Sequence changes in a nanobody against a Streptomyces anti-sigma factor antagonist

The target, an anti-sigma factor antagonist from Streptomyces: MTRSPAPPPPASPGDRAGERLRHRTEARGAGTVVRLGGEIDLDNAGELETVLTAALSLAGHGAPLTLDLSEVSFCDSTGLNTLLHVRLLAEARHSRLSVVSASARVARLLDLTRTADLLGFPAAEAPPGGDDHAP

The starting nanobody, numbered sequentially along its chain: EVQLVESGGGLVQPGGSLRLSCAASGFTFGDNVSSWVRQAPGKGLEWIGRITTDGSTYYNPSLKSLVTISRDNSKNTLYLQMNSLRAEDTATYYCATLVDEPDDNDRLYWGQGTTVTVSS

Co-folded model of the target and the binder:
């Protein structure tokens, strides 16, 4: 699929909130960390895929892609499918996609759909803080 | 305002060497982590390597003996040296850098690429 920037959004005012998708990508060792915030839905699933595949392209071969979803206030099935798709792309490059942190709403989605293990999300323990202390 | 311009591509014989350049404006390579990536005809993007702000380099293990990335901060230019080229190295080569945007997001910039053809 060609990655053309989209035409202007529809006239609907609800789509222009600055809280739709926020994203930052950081180098961490040979891998990358992507911190996401806002809402993930059909309107921005393509942007999300672009951001995550860019992070894979910038990471070393076999290096981890780590997602911080703690500021994602909403994620629907389109958003989840995008994460799962990128997980497959990561595996094709011998990289692992892992969700290190998630908001309560996102954690519930992952639990309800039984995708936490696929996305490396630890359902039983909160990982914040401890993961930044790399050996 | 951010611009990346790759150059140095062309036709090269198998076994030959080639040095690609990437000139940047609107940001500084020395302040950003930069990568070289290539796309062969009919294939997806393949990561070649990365250079960090302190000058450390990381390479795709399958290409490690064939490539060297360097940076000249005084010219704001990134380089890719390629040696022992083979037909499978025929591809479009891109430099790519994540640059901070004013709206708290970052954005991947890359140029239009430079094409290397290795004719056997």
């Amino acid at each position: 699929m060609t990655r053309s920037p989209a035409p202007p959004p529809p006239a609907s005012p609800g789509d222009r909130a600055g809280e739709r998708l926020r994203h930052r990508t950081e180098a961490r060792g040979a891998g990358t960390v992507v911190r996401l915030g806002g809402e993930i839905d059909l309107d921005n699933a393509g942007e999300l895929e672009t951001v995550l595949t860019a992070a894979l392209s910038l990471a070393g071969h076999g290096a981890p892609l780590t997602l911080d979803l703690s500021e994602v206030s909403f994620c629907d099935s389109t958003g989840l499918n995008t994460l799962l798709h990128v997980r497959l792309l990561a595996e094709a490059r011998h990289s692992r996609l892992s969700v290190v942190s998630a908001s309560a709403r996102v954690a519930r989605l992952l639990d309800l759909t039984r995708t936490a293990d696929l996305l490396g999300f630890p359902a039983a323990e909160a990982p914040p803080g401890g993961d930044d202390h790399a050996p | 305002e951010v611009q990346l311009v790759e150059s140095g591509g062309g036709l090269v014989q198998p076994g030959g060497s080639l040095r690609l350049s990437c000139a940047a404006s609107g940001f500084t390579f020395g302040d950003n982590v930069s990568s070289w990536v290539r796309q062969a005809p009919g294939k997806g993007l393949e990561w070649i390597g990365r250079i960090t702000t302190d000058g450390s380099t990381y390479y795709n293990p399958s290409l490690k003996s064939l490539v060297t990335i360097s940076r000249d901060n005084s010219k704001n230019t990134l380089y890719l040296q390629m040696n022992s080229l083979r037909a499978e190295d025929t591809a479009t080569y891109y430099c790519a850098t994540l640059v901070d945007e004013p709206d708290d997001n970052d954005r991947l910039y890359w140029g239009q690429g430079t094409t290397v053809t290795v004719s056997s």

All structures and outcomes described here were computed, not measured in an experiment.

1. The first mutant carried D106H in the binder's CDR3 loop. Asp106 lay against the target's Arg24 and Thr25 and hydrogen-bonded to the Thr25 backbone. Predicted binding was much weaker, and the change was dropped. The mutant could not be placed reliably on the target, perhaps because a bulky ring fits poorly so close to the backbone of this strand.

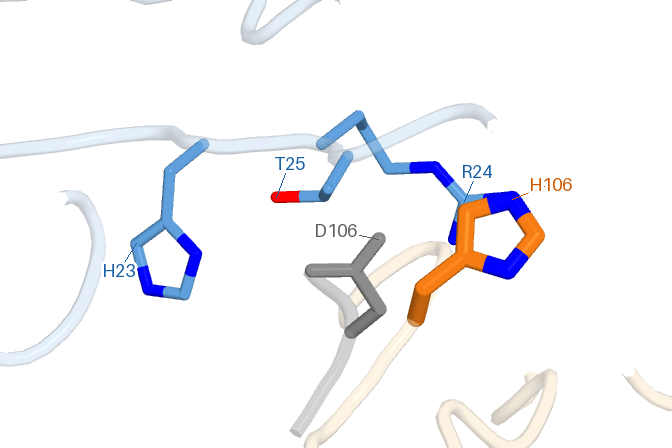
D106H overlaid on the earlier pose, with the old side chain in gray, the new one in orange and target residues His23, Arg24 and Thr25 in blue. Only one of the repeated predictions is pictured each time, with dashes for its possible hydrogen bonds; the text follows the consensus of the predictions, so the two can differ.

2. D100P and D104G removed two acidic side chains from CDR3. Asp100 formed a salt bridge with the target's Arg24, while Asp104 only grazed His23 and Arg24. The mutant was a better predicted binder and became the working design. Pro100 made no lasting contact, and Gly104 remained marginal. Elsewhere, the binder's Val33 gained contact with target Thr25 and Glu26, its Ser35 hydrogen-bonded to the backbone of target Leu58, and its Asp106 lost its packing against Thr25. A change in loop shape or charge may have outweighed the lost salt bridge.

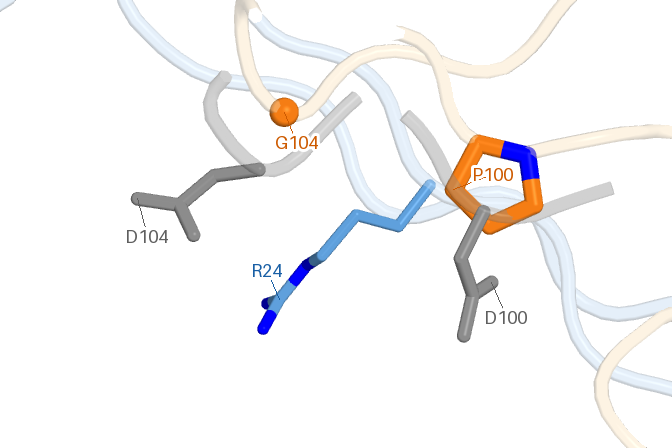
D100P and D104G, shown with the target's Arg24.

3. T52D in CDR2 was paired with D106N in CDR3. Thr52 had no consistent contact, whereas Asp106 touched the target's Arg24 and bonded to the Thr25 backbone. The modelled interface improved, and both changes were carried forward. The binder shifted, giving up the contacts its Val33 and Ser35 had just gained. Asp52 only brushed target Ala27 and Gly29, while Asn106 kept the aspartate's contacts and added hydrogen bonds from its own backbone to His23, including a backbone-to-backbone bond. A neutral amide may settle more easily against the strand, although neither change was tested alone.

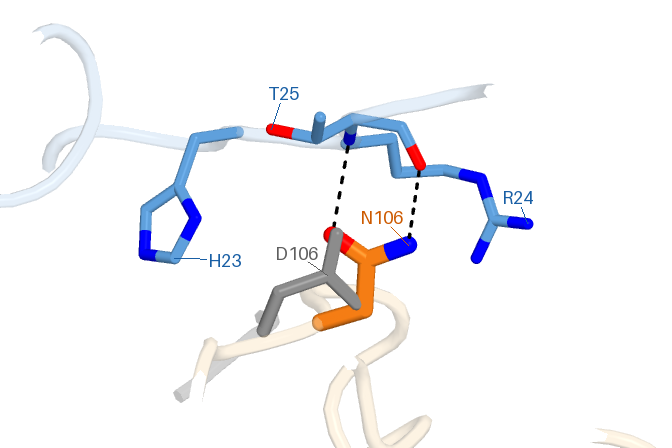
D106N beside target residues His23, Arg24 and Thr25.

4. N105W put a large aromatic side chain into CDR3. Asn105 rested against the target's Arg22 and His23 and hydrogen-bonded to both the backbone and side chain of His23. The change was predicted to be severely damaging and was not kept. No dependable binding arrangement emerged, probably because tryptophan cannot reproduce the compact pairing of hydrogen-bond donor and acceptor that asparagine offers.

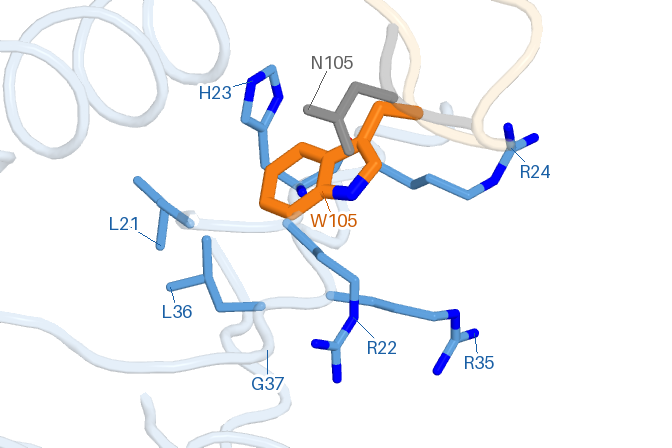
N105W overlaid on the earlier pose, near target residues including Arg22, His23 and Arg35.

5. N106T placed a shorter, branched side chain in CDR3, where Asn106 touched the target's Arg24 and bonded to His23 and Thr25. This mutant was a far poorer predicted binder, so asparagine stayed. Thr106 made the same set of contacts, which therefore did not explain the loss. Branching next to the backbone might have strained the loop.

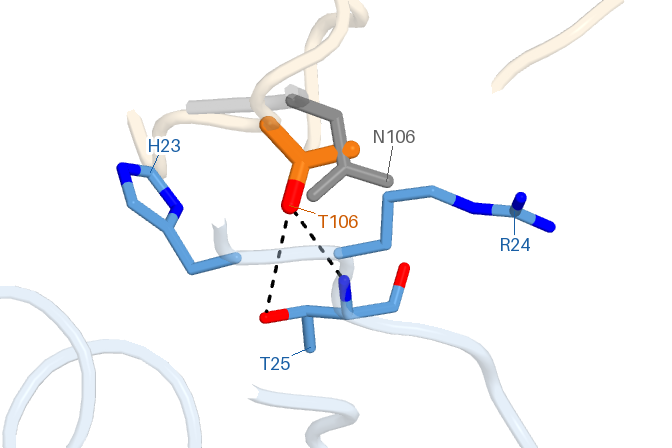
N106T with target residues His23, Arg24 and Thr25.

6. S35Y in CDR1 came with L108V in CDR3. Ser35 lightly touched the target's Ser57 and Leu58, and Leu108 sat against Ala54 and Leu58 on the same helix. The pair was predicted to be tolerated, with essentially no gain or loss, and the working design was unchanged. Tyr35 and the binder's Trp110 now met Leu58, and Val108 kept the leucine's partners. However, the binder shifted, separating its Val33 from target Ala27 and its Tyr58 from target Gly29 and Ala30. The gains and losses may have cancelled.

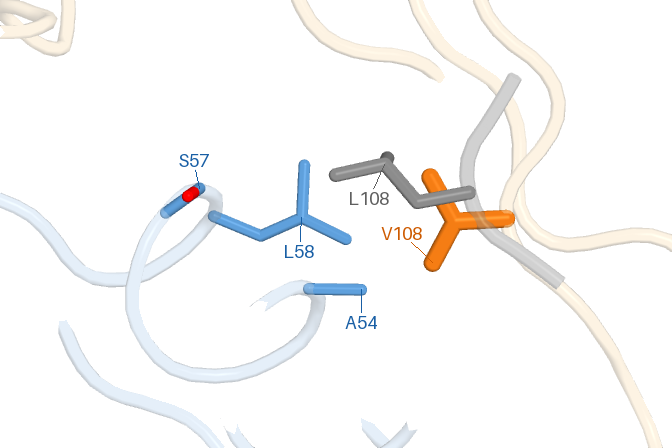
L108V beside the target's Ala54, Ser57 and Leu58.

7. R50Y and Y58K both altered CDR2. Arg50 lay against the target's Ala27 and hydrogen-bonded to the backbones of Gly29, Ala30 and Leu58, while the binder's Tyr58 covered Gly29 and Ala30. The modelled interface deteriorated sharply, and both changes were discarded. The binder had no well-defined position. Tyrosine probably could not reach several backbone carbonyls at once as arginine can, though losing the ring at binder position 58 may also have mattered.

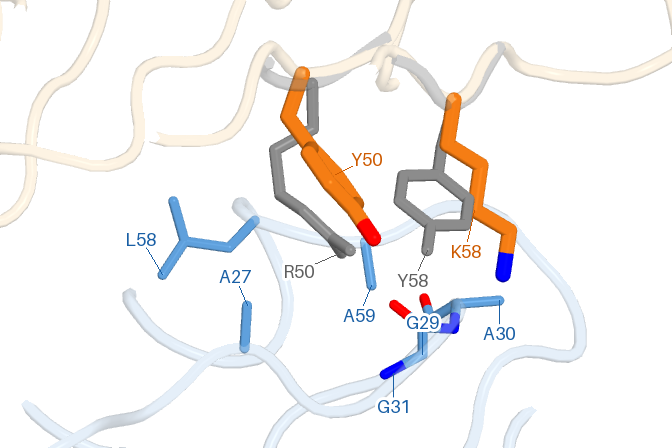
R50Y and Y58K overlaid on the earlier pose, with target residues including Ala27, Gly29, Ala30 and Leu58.

8. R50M was combined with N105W. Arg50 tied CDR2 to the target backbone at Gly29, Ala30 and Leu58, and Asn105 tied CDR3 to target His23. Predicted binding was far weaker, and the working design stood. No reliable complex formed in the model. Methionine lacks arginine's hydrogen-bond donors, but N105W had been very damaging alone, so this mutant said little about position 50.

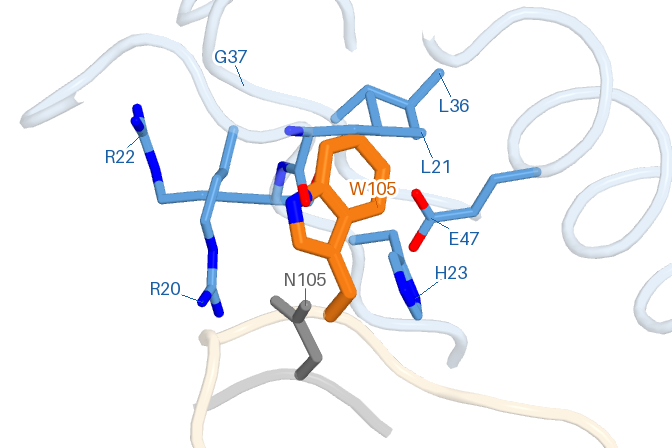
N105W from this pair overlaid on the earlier pose, near target residues including Leu21, Arg22 and His23.

9. D52S in CDR2 accompanied L98V in CDR3. Asp52 skimmed the target's Ala27 and Gly29, while Leu98 was seated against Thr25 and Leu58. The result was a much poorer predicted binder, which was set aside. Its placement on the target was uncertain. Valine may have been too short to span the gap between the target's strand and helix, although a contribution from Ser52 could not be excluded.

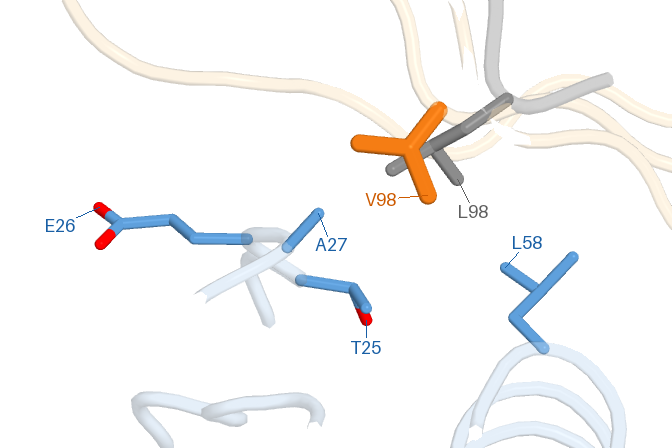
L98V with target residues Thr25, Glu26, Ala27 and Leu58.

10. N105G and N106D replaced the adjacent CDR3 asparagines, which together contacted the target strand from Arg22 to Thr25. The pair was predicted to be highly damaging and was rejected. No new contacts could be assigned with confidence. Aspartate at 106 had supported an interface in the starting design, so suspicion fell more on glycine, which has no side chain to bond with target His23.

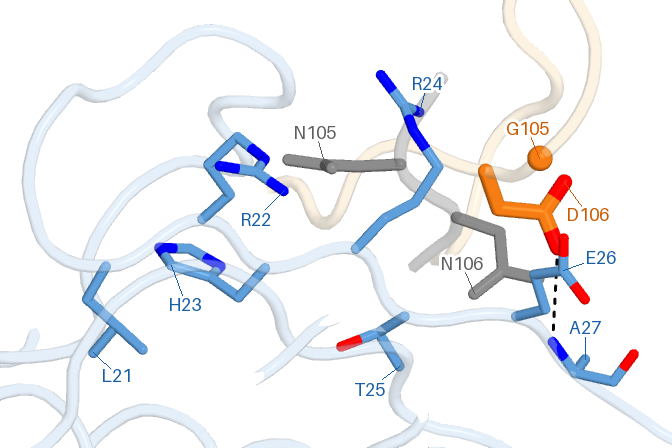
N105G and N106D along target residues Leu21 to Ala27.

11. T53S in CDR2 was made together with N105G. Thr53 had no regular partner on the target, whereas Asn105 engaged its Arg22 and His23. The modelled interface deteriorated greatly, and neither change was retained. The binder found no settled position. Because T53S was a conservative change at a residue without stable contacts, losing the Asn105 amide and loosening the loop was the likelier cause.

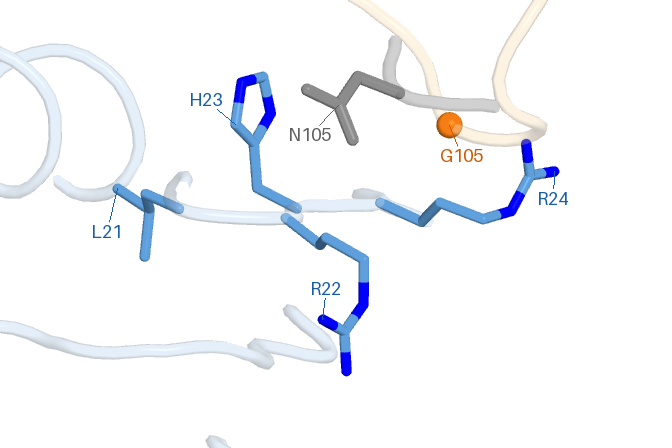
N105G overlaid on the earlier pose, beside target residues Leu21 to Arg24.

12. N105D and N106Q substituted close chemical relatives for the asparagines that bonded to the target's His23 and Thr25. Predicted binding was much weaker, so both asparagines remained. The model gave no trustworthy arrangement. Aspartate keeps asparagine's shape but loses its side-chain donor, and glutamine keeps the amide but moves it outward. Either could have upset the hydrogen bonding along the strand.

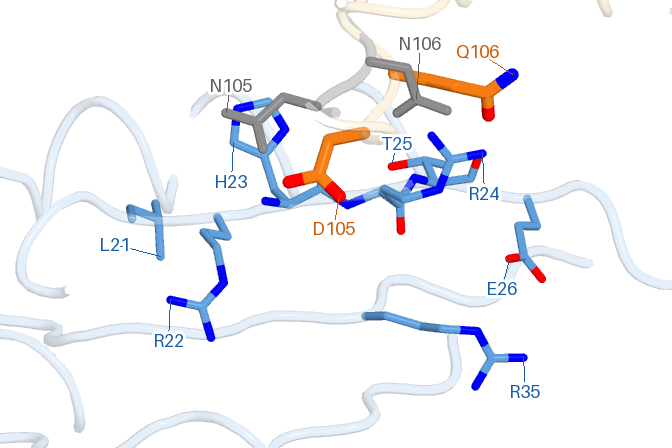
N105D and N106Q overlaid on the earlier pose, with target residues Leu21 to Glu26 and Arg35.

13. R50I in CDR2 was joined by L108V in CDR3. Arg50 bonded to the target backbone at Gly29, Ala30 and Leu58, and Leu108 touched target Ala54 and Leu58. This was a far poorer predicted binder and went no further. It could not be docked convincingly. Since L108V had been tolerated alongside S35Y, the probable cause was isoleucine's inability to replace the arginine's hydrogen bonds.

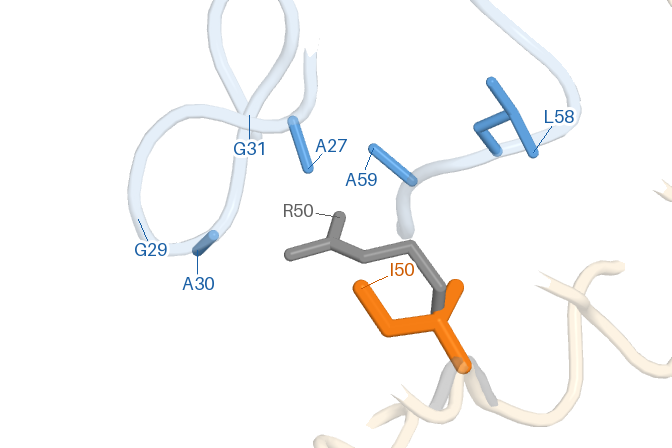
R50I overlaid on the earlier pose, near target residues including Gly29, Ala30, Gly31 and Leu58.

14. N105G and N106Q removed one CDR3 side chain and lengthened the next. Asn105 had contacted the target's Arg22 and His23, and Asn106 the stretch from His23 to Thr25. The changes were predicted to be very damaging and were dropped. The binding geometry was unresolved. Together with mutants 10 and 11, this pointed to glycine at 105 as a shared liability, leaving glutamine's own effect unknown.

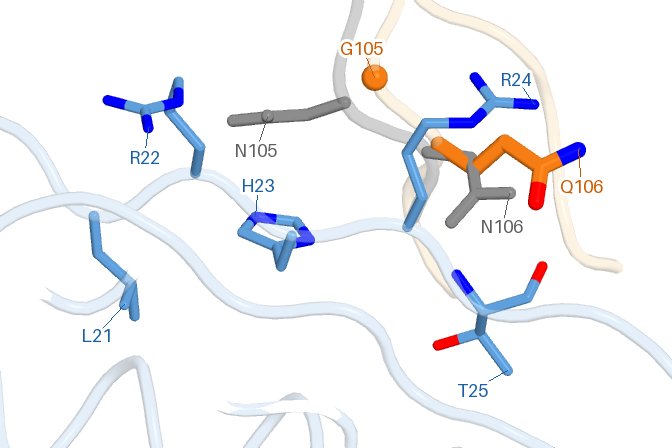
N105G and N106Q overlaid on the earlier pose, along target residues Leu21 to Thr25.

15. N105Q and L108I were both conservative changes in CDR3. Asn105 bonded to the target's His23, and Leu108 leaned on its Ala54 and Leu58. The modelled interface deteriorated badly, and the working design was retained. No credible placement was found. Side-chain length and branching apparently mattered even with the chemistry preserved, though the two effects could not be separated.

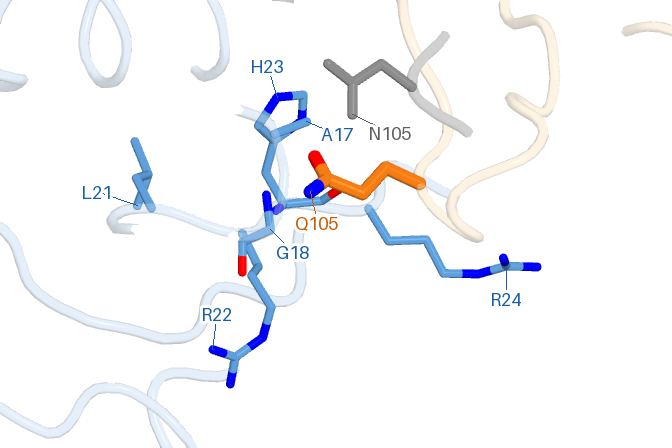
N105Q with target residues including Arg22, His23 and Arg24.

16. P100D returned the starting aspartate to CDR3, replacing a proline that had no persistent target contact. Predicted binding was stronger, and this mutant became the working design. Asp100 again formed a salt bridge with the target's Arg24, and that charge pairing probably explained the gain. This also suggested that the benefit in mutant 2 had come from D104G, with proline merely carried along.

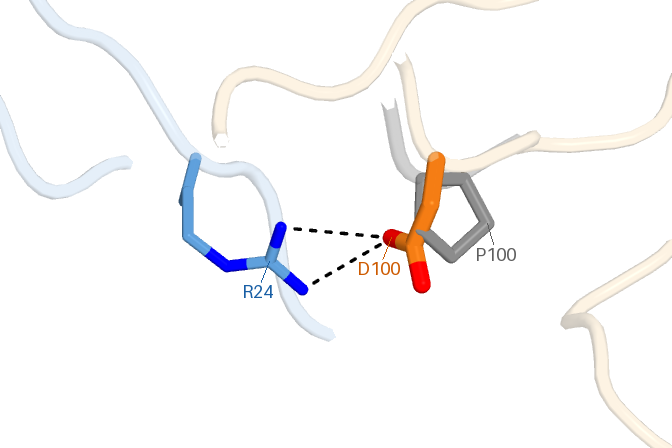
P100D beside the target's Arg24.

17. L98Y and N105W introduced two aromatic residues into CDR3. Leu98 contacted the target's Thr25 and Leu58, and Asn105 touched Arg22 and bonded to His23. The mutant was a poorer predicted binder and was not adopted. In a shifted pose, Tyr98 kept the leucine's partners, while Trp105 spread over target residues Arg22 to Arg24, Arg35 to Gly37 and Glu71, without the hydrogen bonds to His23. The binder's Trp47, Ala96 and Gly104 gained contacts with target Ser57, Leu58 and Arg35, respectively, but its Leu108 left Ala54 and its Trp110 left Ser57. Tryptophan could thus be accommodated in this background, yet the broader contact apparently did not repay what was lost.

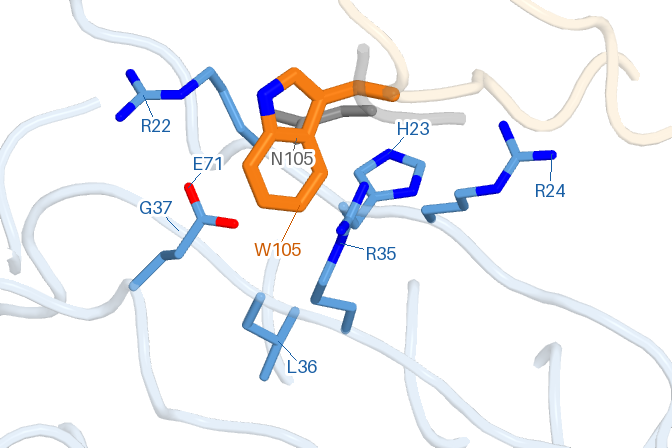
N105W with the earlier binder overlaid on the new pose, among target residues including His23, Arg35 and Glu71.

18. N105G and N106D were tried again, now with Asp100 in place. The two asparagines still lined the target strand from Arg22 to Thr25. Predicted binding was far weaker, and the pair was discarded. As before, the complex could not be modelled with confidence, suggesting that an aspartate at 100 could not compensate for disrupted bonding along the strand.

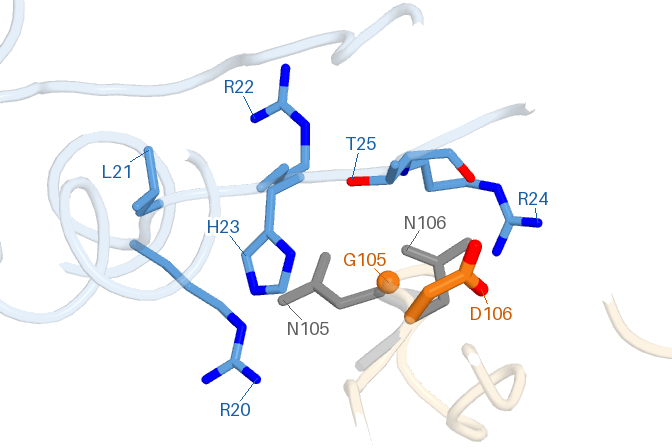
N105G and N106D overlaid on the earlier pose, beside target residues Arg20 to Thr25.

The best design overall was mutant 16, a far better predicted binder than the starting nanobody, with a confidently modelled interface. It differed from the start by T52D, D104G and D106N.

Its sequence: EVQLVESGGGLVQPGGSLRLSCAASGFTFGDNVSSWVRQAPGKGLEWIGRIDTDGSTYYNPSLKSLVTISRDNSKNTLYLQMNSLRAEDTATYYCATLVDEPDGNNRLYWGQGTTVTVSS

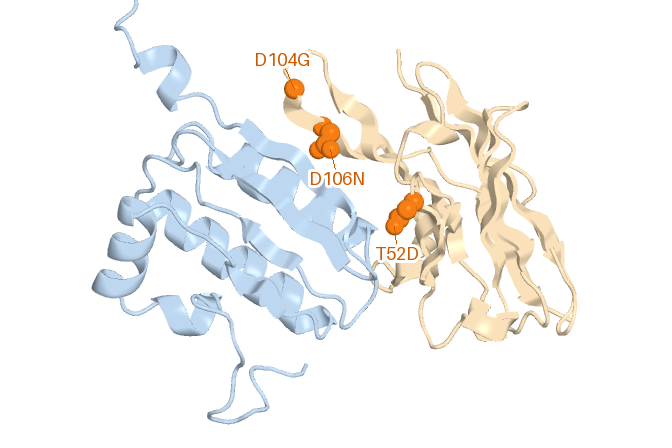
The whole final complex, with the target in pale blue, the binder in pale orange and the side chains that differ from the start as orange spheres.

The predictions favored small, precisely placed polar side chains along the target strand from Arg22 to Thr25. The binder's Asn105 and Asn106 supplied the hydrogen bonds there, and every mutant that replaced either was a poorer predicted binder. Nearby target arginines suited acidic partners, with binder Asp100 pairing with Arg24 and Asp103 with Arg20, while the backbone of binder Gly104 also bonded to Arg24.

At the target loop, the models favored arginine at binder position 50, which bonded to the backbones of Gly29, Ala30 and Gly31 as well as Leu58, although it was never changed alone. The binder's Val33 and Tyr58 added packing against the target's Ala27 and this loop, respectively, and the role of its Asp52 remained uncertain. Around the target's Leu58, the preference was for hydrophobic side chains, provided by the binder's Trp47, Leu98 and Leu108, with some latitude at positions 35 and 108 when changed together. The predictions argued against removing or enlarging the paired asparagine side chains, replacing Arg50 with a hydrophobic or aromatic residue and, less certainly, shortening Leu98.